# Minibinder design against a DUF192 domain-containing protein

The target is a DUF192 domain-containing protein from Actinomycetota.

Target sequence: MREVRIVNLTRDSVLAEKAAVAETPGSRRRGLLGTDCLETGGGLLILPCRQVHTFGMRYPIDVVFVDESWAVRRVSHNMKPGRLGALVLSSRAVIELPAGRAMDTQTQAGDILDALPVRGRR

Starting binder sequence: YKPPTREELEALVLEMVRANEESQRRGEDLDLDEFFKSHDEYFKSEEDEEEFMRFFEEYGEKVVKSR

Computed backbone of the complex, before any changes:
């Protein structure tokens, strides 16, 4: 599964240094299932996607919905396991992050995000 | 215990969508454990719930769009 760096261009901040990209039917269904946590600096970019659920998850996450222009349409903070989230009709992709990350970066509706190449390790 | 028919599964998806719409009006994400518990004639095990969630993932968008 390829990886990208997710940035908030509006806030000049990084949402995820290394987010996996779930862009096949199987990877979208699997999501974060079977994991105990997201690593610091990690995340999951799901596309296409307009709704998520946390059935079978073991930890809470932040969920960021973006439209086709990478504008944030909605942020769900600290979404608990075993929940069905909002259906965001304008959403094209969803970014799942460690709980608290969206607040730490001040990410909110109207912000513009981008997916960039992962920075090289040194 | 009799497994639900496809028509029953489709009706359950619609019920879950409507329940979630109500929860979202309250600013809450729908509690799936409570939903399954309130429909326990269809959900006797975690496997039943897992199978339904796979069906929902494949079918649920179509139901919402058709409303």
């Amino acid at each position: 599964m390829r990886e990208v760096r997710i940035v908030n261009l509006t806030r000049d901040s990084v949402l995820a240094e290394k987010a996996a990209v779930a862009e096949t039917p199987g990877s979208r269904r699997r999501g974060l299932l079977g994991t105990d946590c997201l690593e610091t600096g990690g995340g999951l970019l799901i596309l296409p996607c307009r709704q998520v659920h946390t059935f079978g998850m073991r930890y809470p996450i932040d969920v960021v919905f973006v439209d086709e222009s990478w504008a944030v349409r909605r942020v769900s903070h600290n979404m608990k396991p075993g929940r069905l989230g909002a259906l965001v009709l304008s959403s094209r992709a969803v970014i799942e992050l460690p709980a608290g990350r969206a607040m730490d970066t001040q990410t909110q509706a109207g912000d513009i995000l981008d997916a960039l190449p992962v920075r090289g390790r040194r | 215990y009799k497994p639900p028919t496809r028509e029953e599964l489709e009706a359950l998806v619609l019920e879950m969508v409507r329940a979630n719409e109500e929860s979202q009006r309250r600013g809450e994400d729908l509690d799936l454990d409570e939903f399954f518990k309130s429909h326990d004639e269809y959900f006797k095990s975690e496997e039943d719930e897992e199978e339904f969630m796979r069906f929902f993932e494949e079918y649920g968008e179509k139901v919402v769009k058709s409303r």

All structures and effects described here are predicted by a model, and none has been checked by experiment.

## The third helix

Trial 1 changes the binder's phenylalanine 56 to tyrosine, which is expected to enhance affinity. Phe56, in the third helix, packs against the target's Leu84. Tyrosine keeps that contact, also rests against the target's Gln51 and hydrogen bonds to it, and the binder's pose shifts. The added hydroxyl probably lets one side chain serve both a nonpolar and a polar neighbor. This design becomes the baseline.

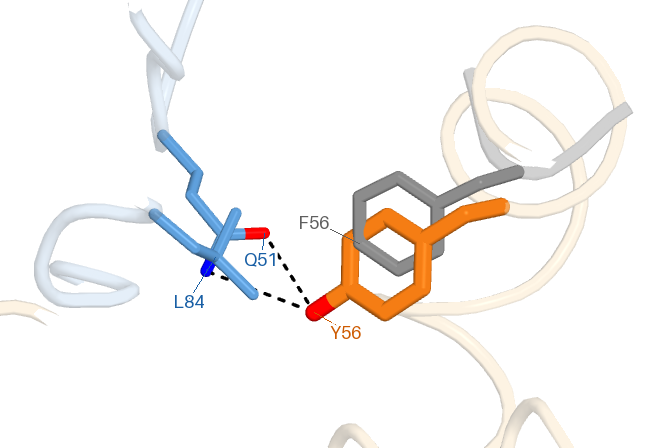
Phenylalanine 56 to tyrosine beside Gln51 and Leu84, with the old side chain in gray, the new one in orange and target residues in blue. Dashes in these pictures mark polar contacts in a single prediction; the description keeps to bonds found in a majority of the models.

Trial 2 combines tyrosine 1 to histidine with glutamate 49 to lysine, and the binder is predicted to bind more tightly. Neither residue at position 1 makes lasting contact with the target, while Lys49 lies against the target's Phe55 just as the glutamate does. The contacts do not explain the gain, and neither replacement can be credited alone. Both join Tyr56 in the baseline.

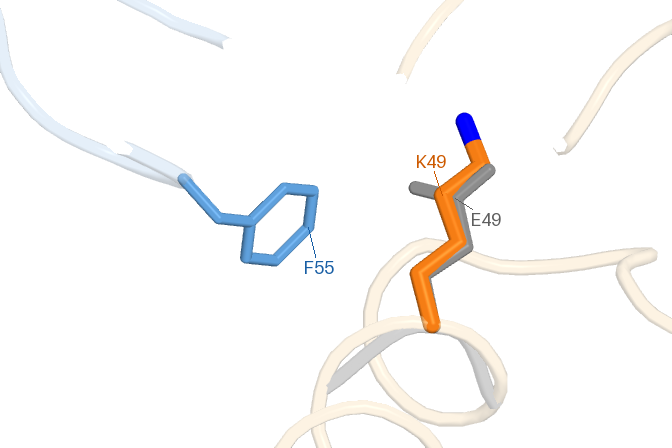
Glutamate 49 to lysine next to the target's Phe55.

## Around the target's Phe55 and Leu84

In trial 3, leucine 32 to arginine is predicted to diminish binding greatly. Leu32, at the start of the second helix, nestles among the target's Phe55, Gly82, Arg83 and Leu84. Arginine retains the backbone hydrogen bond to Gly82 but packs only against Phe55, and the binder's Phe36 and Lys49 lose their hold on that ring. A long, charged side chain seems poorly suited to this largely nonpolar hollow, particularly beside Arg83. The baseline keeps leucine.

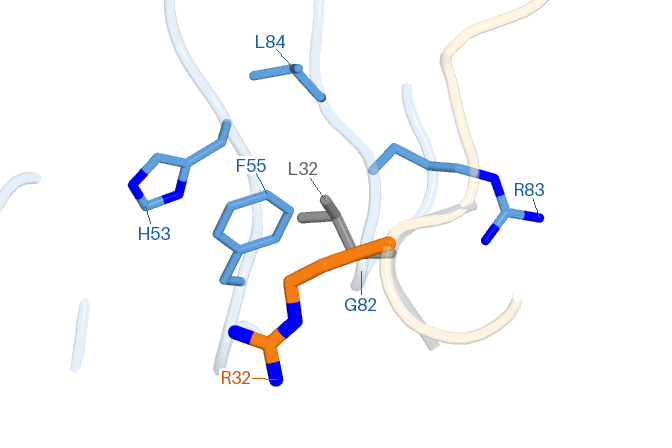
Leucine 32 to arginine among the target's His53, Phe55, Gly82, Arg83 and Leu84.

Trial 4, glutamate 50 to arginine, leaves predicted affinity essentially unchanged. Both versions of this third-helix residue lean on the target's Phe55, presumably through their methylene groups, so the sign of the charge appears to matter little here. The replacement is not carried forward.

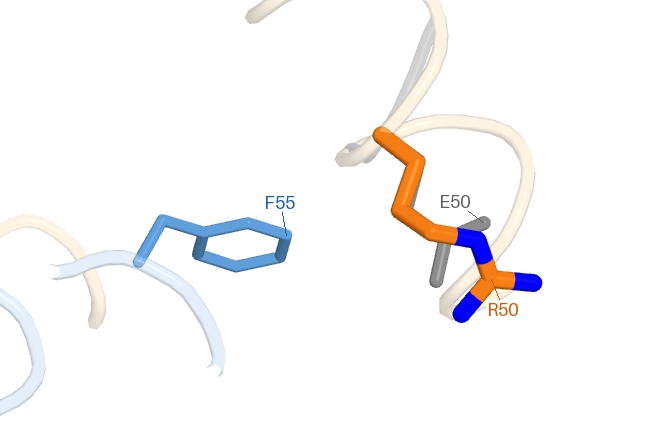
Glutamate 50 to arginine beside the target's Phe55.

With tyrosine 56 to aspartate in trial 5, the binder is less likely to bind, by the model. Aspartate keeps no stable contact with the target, giving up both Gln51 and Leu84. The pose shifts, and the salt bridge from the binder's Glu61 to the target's Arg50 disappears. A short acid probably cannot span the gap that the aromatic ring fills, and Tyr56 stays.

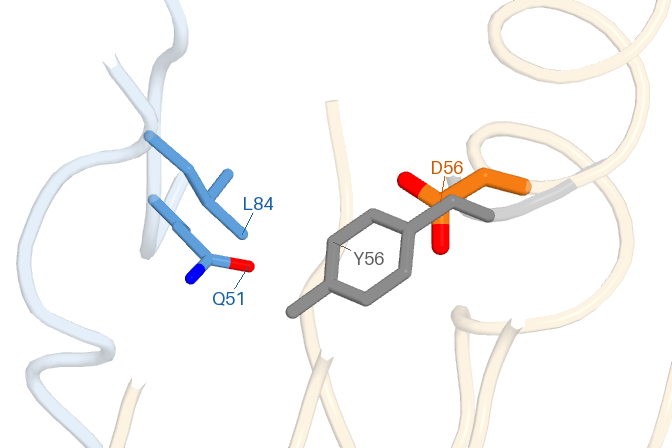
Tyrosine 56 to aspartate near the target's Gln51 and Leu84.

Trial 6 pairs leucine 30 to glutamine with lysine 49 to valine, a combination expected to reduce affinity. In the loop after the first helix, Gln30 preserves leucine's packing and backbone hydrogen bond with the target's Leu84, and Val49 still touches Phe55. However, the binder's Glu50 and Met53 come away from Phe55, and Glu57 no longer packs against the target's His53. This looser third helix may outweigh new hydrogen bonds to the target's Ser76 and Leu84, though either replacement could be responsible. Neither is kept.

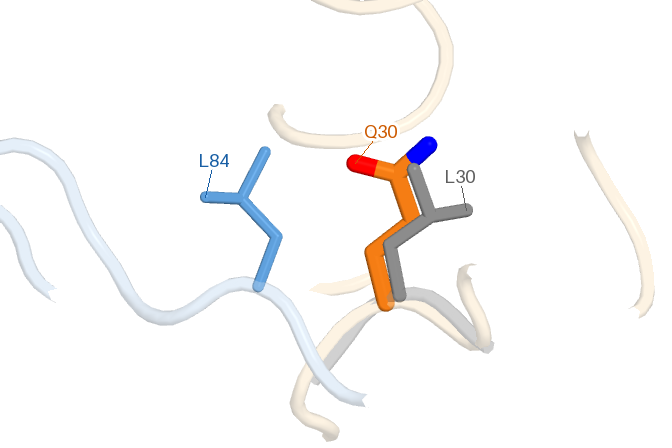
Leucine 30 to glutamine alongside the target's Leu84.

Leucine 32 to asparagine, in trial 7, makes the binder far less likely to bind, by the model. No reliable bound arrangement emerges, so there are no new contacts to compare. Asparagine is close to leucine in size but polar, which suggests, together with the arginine result, that the hollow between the target's Phe55 and Leu84 needs a hydrophobic occupant. Leu32 remains.

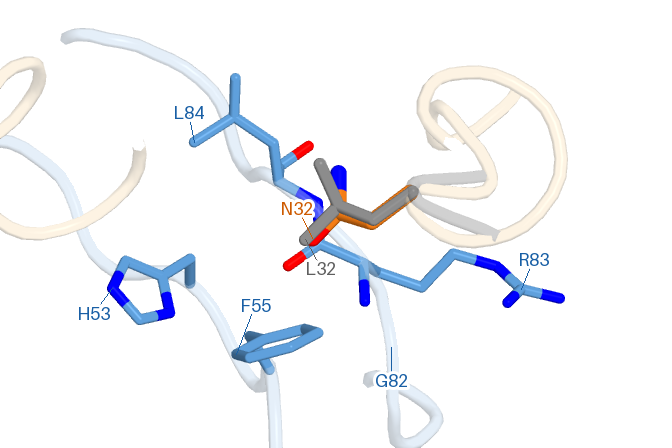
Leucine 32 to asparagine, overlaid on the earlier design's pose, with the target's His53, Phe55, Gly82, Arg83 and Leu84.

## The third helix and the polar rim

Trial 8 makes two replacements, tyrosine 56 to phenylalanine and glutamate 61 to phenylalanine, and is predicted to weaken binding. Phe56 still meets the target's Leu84 but loses Gln51. Phe61 gives up glutamate's salt bridge with the target's Arg50 and its packing against Leu87, and merely grazes Arg28. Trial 1 suggests that removing the hydroxyl accounts for some of the loss, leaving the share due to position 61 uncertain. The baseline is unchanged.

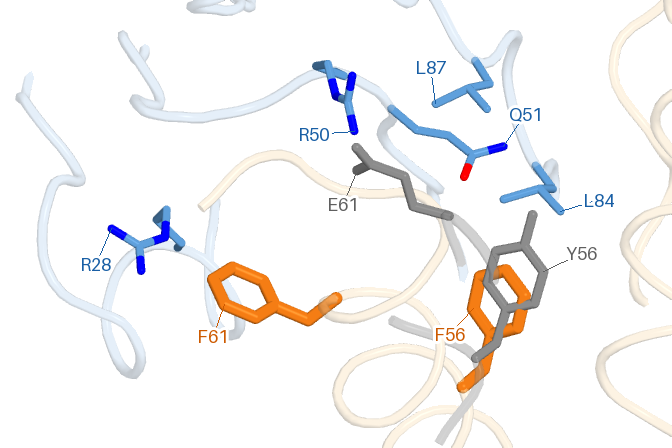
Tyrosine 56 to phenylalanine and glutamate 61 to phenylalanine, with the target's Arg28, Arg50, Gln51, Leu84 and Leu87.

Trial 9 shortens glutamate 50 to alanine, with no appreciable effect on predicted binding. Alanine hardly reaches the target's Phe55, so the packing that glutamate supplies there seems dispensable. With nothing gained, the baseline retains Glu50.

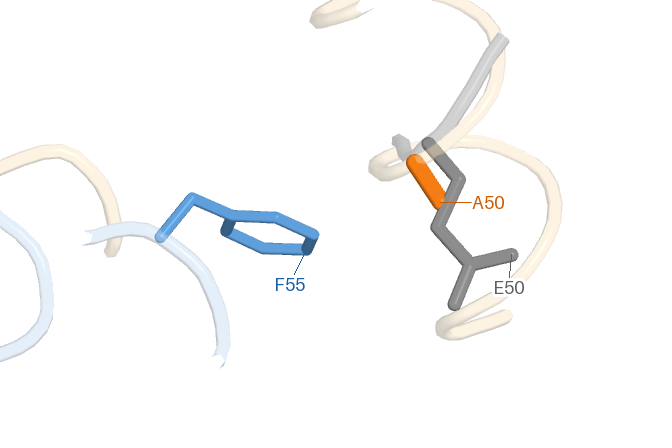
Glutamate 50 to alanine near the target's Phe55.

In trial 10, aspartate 31 to tryptophan and glutamate 57 to tryptophan together are expected to reduce affinity sharply. Trp31, in the binder's loop, still lies against the target's Arg83 but cannot form aspartate's salt bridge. Trp57 rests on the target's Arg28 and Arg29, forfeiting glutamate's salt bridge to Arg29 and its hydrogen bond and packing with His53. The binder's Val64 also leaves Leu87. Bulky rings appear to be poor substitutes for acids on this arginine-rich surface, although the two effects cannot be separated. Both are dropped.

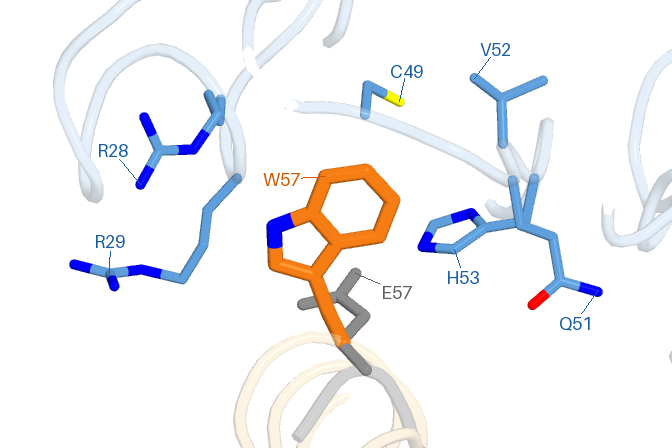
Glutamate 57 to tryptophan with the target's Arg28, Arg29, Cys49, Gln51, Val52 and His53.

For trial 11, glutamate 50 to glutamine, the model expects about the same affinity. The neutral amide packs against the target's Phe55 as the acid does. Nearby, the binder's Glu57 loses its salt bridge to the target's Arg29 at no evident cost, hinting that this bridge is not essential. The replacement is not adopted.

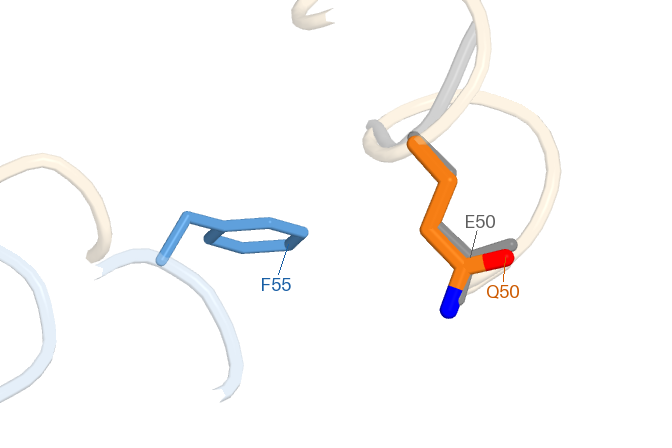
Glutamate 50 to glutamine against the target's Phe55.

## The target's loops and nearby arginines

Trial 12 changes aspartate 33 to serine, and predicted binding holds steady. Although it follows Leu32 in the second helix, this position only brushes the target's Gly82 with either side chain. The bridge between the binder's Glu57 and the target's Arg29 again lapses without a clear penalty. Asp33 stays in the baseline.

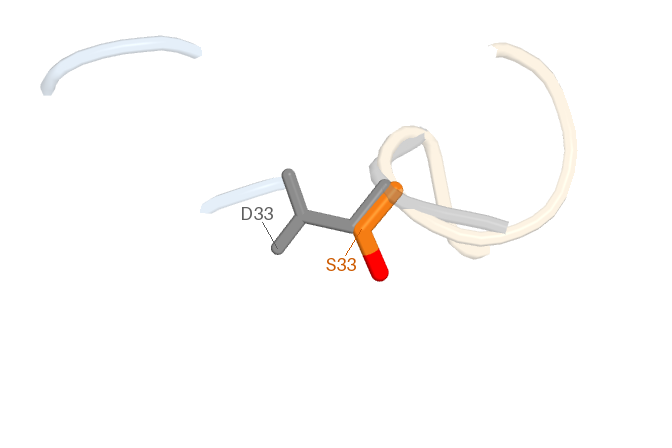
Aspartate 33 to serine, with no target residue near enough to be shown.

Trial 13 introduces glutamate 57 to histidine and glutamate 58 to aspartate, giving a binder predicted to bind more weakly. His57 loses glutamate's hydrogen bond and packing with the target's His53, and only skims Arg29. Asp58 loses an already faint contact with Arg29, and the binder's Arg54 also parts from that residue. Since the salt bridge alone seems expendable, the lost grip on His53 is a plausible cause, but the pairing leaves this unproven. Neither replacement is retained.

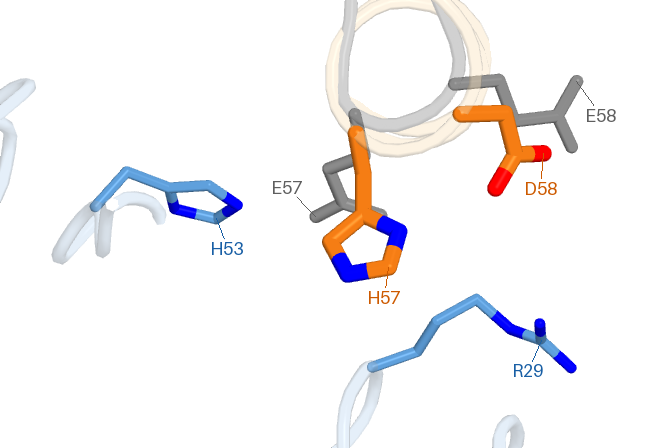
Glutamate 57 to histidine and glutamate 58 to aspartate near the target's Arg29 and His53.

Glutamine 24 to phenylalanine, in trial 14, is predicted to diminish binding. From the first helix, Gln24 hydrogen bonds to the target's strand residue Arg74 and packs against Ala86. Phenylalanine touches both but cannot make that bond. The binder's Asp29 loses contact with Gly85, while Asn20 gains hydrogen bonds to Gln51 and the Leu84 backbone, apparently without making up the difference. A polar partner for Arg74 seems preferable, and Gln24 remains.

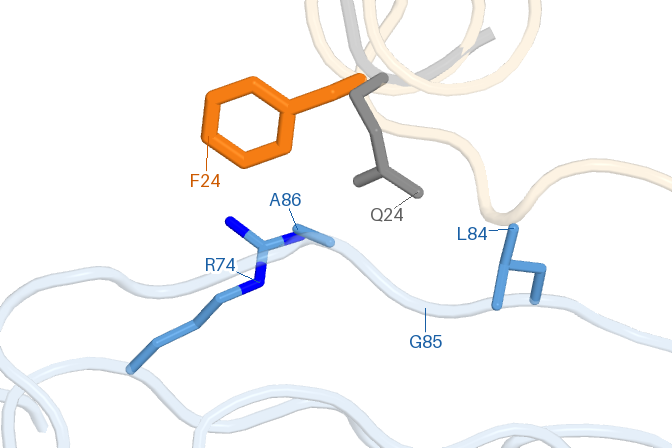
Glutamine 24 to phenylalanine with the target's Arg74, Leu84, Gly85 and Ala86.

Trial 15 couples aspartate 31 to leucine with glutamate 61 to glutamine and is expected to reduce affinity. Leu31 keeps the packing against the target's Arg83 but not the salt bridge. Gln61 scarcely meets the target's Arg50, losing both that salt bridge and the contact with Leu87. The result suggests that charge pairing matters at one or both sites, and the baseline keeps both acids.

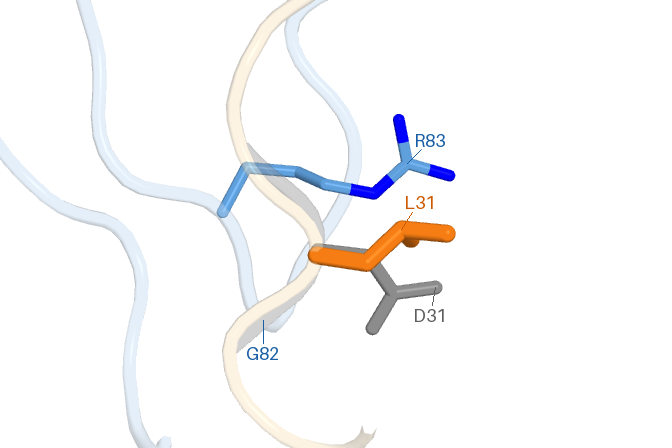
Aspartate 31 to leucine beside the target's Gly82 and Arg83.

In trial 16, glutamate 46 to leucine and glutamate 50 to valine make little difference to predicted affinity. Early in the third helix, Leu46 packs against the target's Phe55, which Glu46 only grazes, while Val50 largely withdraws from the ring. The changes may offset each other, or both positions may be too peripheral to matter, as other variants at 50 suggest. Neither enters the baseline.

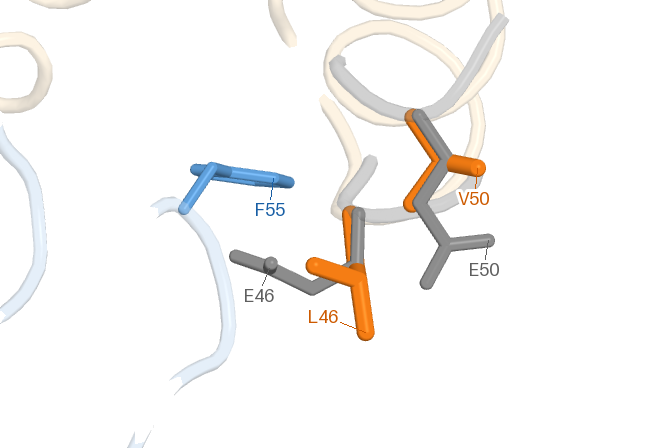
Glutamate 46 to leucine and glutamate 50 to valine around the target's Phe55.

Trial 17 combines asparagine 20 to methionine with phenylalanine 36 to valine, and the binder is predicted to bind much more weakly. In the first helix, Met20 still contacts the target's Leu84 but lacks asparagine's hydrogen bond to the Gly85 backbone. In the second, the smaller Val36 hardly reaches Phe55. Packing also lapses between the binder's Tyr56 and Leu84, and between Leu32 and Gly82. Losing a polar anchor and an aromatic contact together probably unsettles the interface's center, in unknown proportions. Both replacements are discarded.

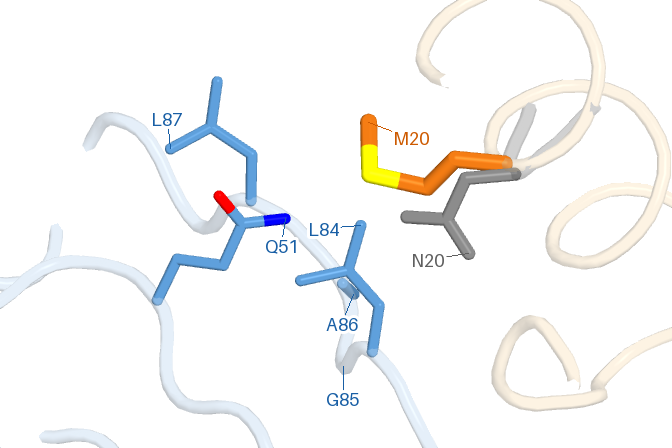
Asparagine 20 to methionine with the target's Gln51, Leu84, Gly85, Ala86 and Leu87.

Arginine 54 to asparagine, in trial 18, is expected to leave affinity much as it is. Either side chain packs against the target's Arg29 from the third helix. Removing a positive charge beside an arginine might seem helpful, but no benefit appears, and Arg54 stays.

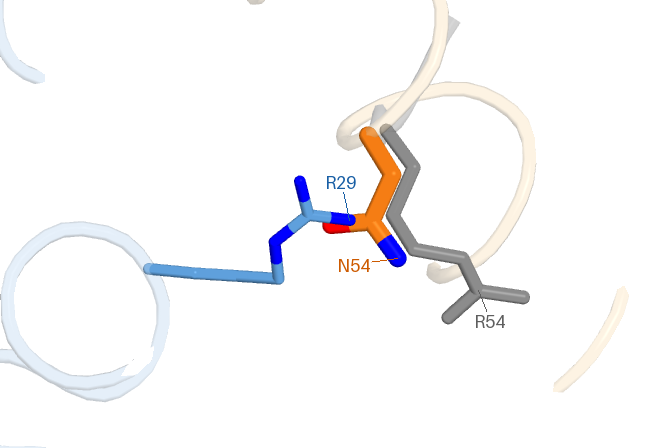
Arginine 54 to asparagine next to the target's Arg29.

Trial 19 brings together asparagine 20 to tyrosine and glutamate 57 to glutamine, which are predicted to diminish binding severely. Tyr20 spreads across the target's Leu84, Ala86 and Leu87, exchanging the hydrogen bond to the Gly85 backbone for one to the Leu87 backbone. Gln57 keeps only faint contact with the target's Arg28, Arg29 and His53. The binder's Gln24 also loses its bond to Arg74, and Asp29 and Val64 leave Met79 and Leu87, respectively. The larger ring may displace its neighbors, but the weakened contacts at 57 could matter as much. The baseline stands.

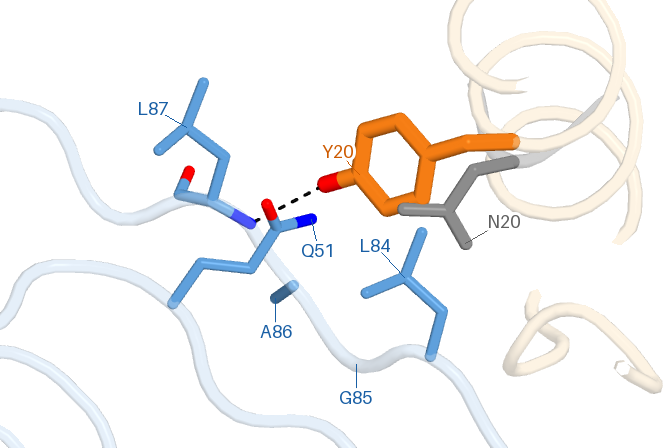
Asparagine 20 to tyrosine with the target's Gln51, Leu84, Gly85, Ala86 and Leu87.

## The complete interface

The best design comes from trial 2 and carries phenylalanine 56 to tyrosine, tyrosine 1 to histidine and glutamate 49 to lysine. It is predicted to bind much more tightly than the starting binder, and its interface is modelled with confidence.

Final binder sequence: HKPPTREELEALVLEMVRANEESQRRGEDLDLDEFFKSHDEYFKSEEDKEEFMRFYEEYGEKVVKSR

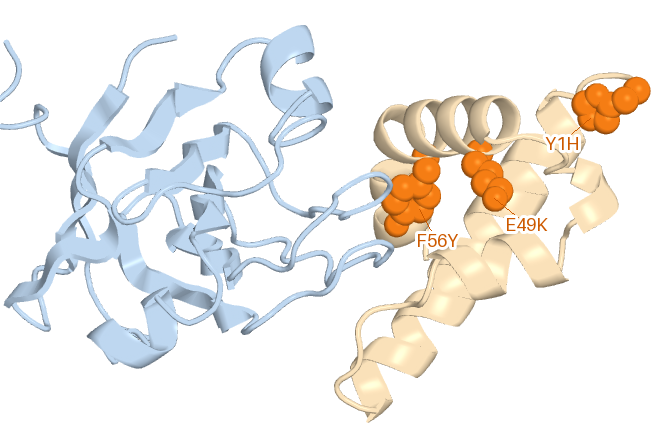
The final complex, with the target in pale blue, the binder in pale orange and side chains that differ from the start as orange spheres.

The predictions favor a hydrophobic center over the target's Phe55 and Leu84. The binder's Leu32 bridges the two, supported by Met16, Leu30, Phe36 and Met53, while positions 30 and 32 make backbone hydrogen bonds to the target's loop. Position 56 does best with tyrosine, whose ring reaches Leu84 and whose hydroxyl can engage Gln51.

Around this center, the model favors matched polar groups on the binder: Gln24 for the target's Arg74, Asn20 for the Gly85 backbone, Asp31 for Arg83, Glu57 for His53 and Glu61 for Arg50. Of these, only Gln24 is tested alone, so the other preferences are less certain. Binder positions 33, 50 and 54 tolerate the replacements tried, without predicted gain.

The changes to avoid, by these predictions, are a polar or charged residue at 32, a short acid at 56, and trading the surrounding hydrogen bonds and salt bridges for hydrophobic bulk.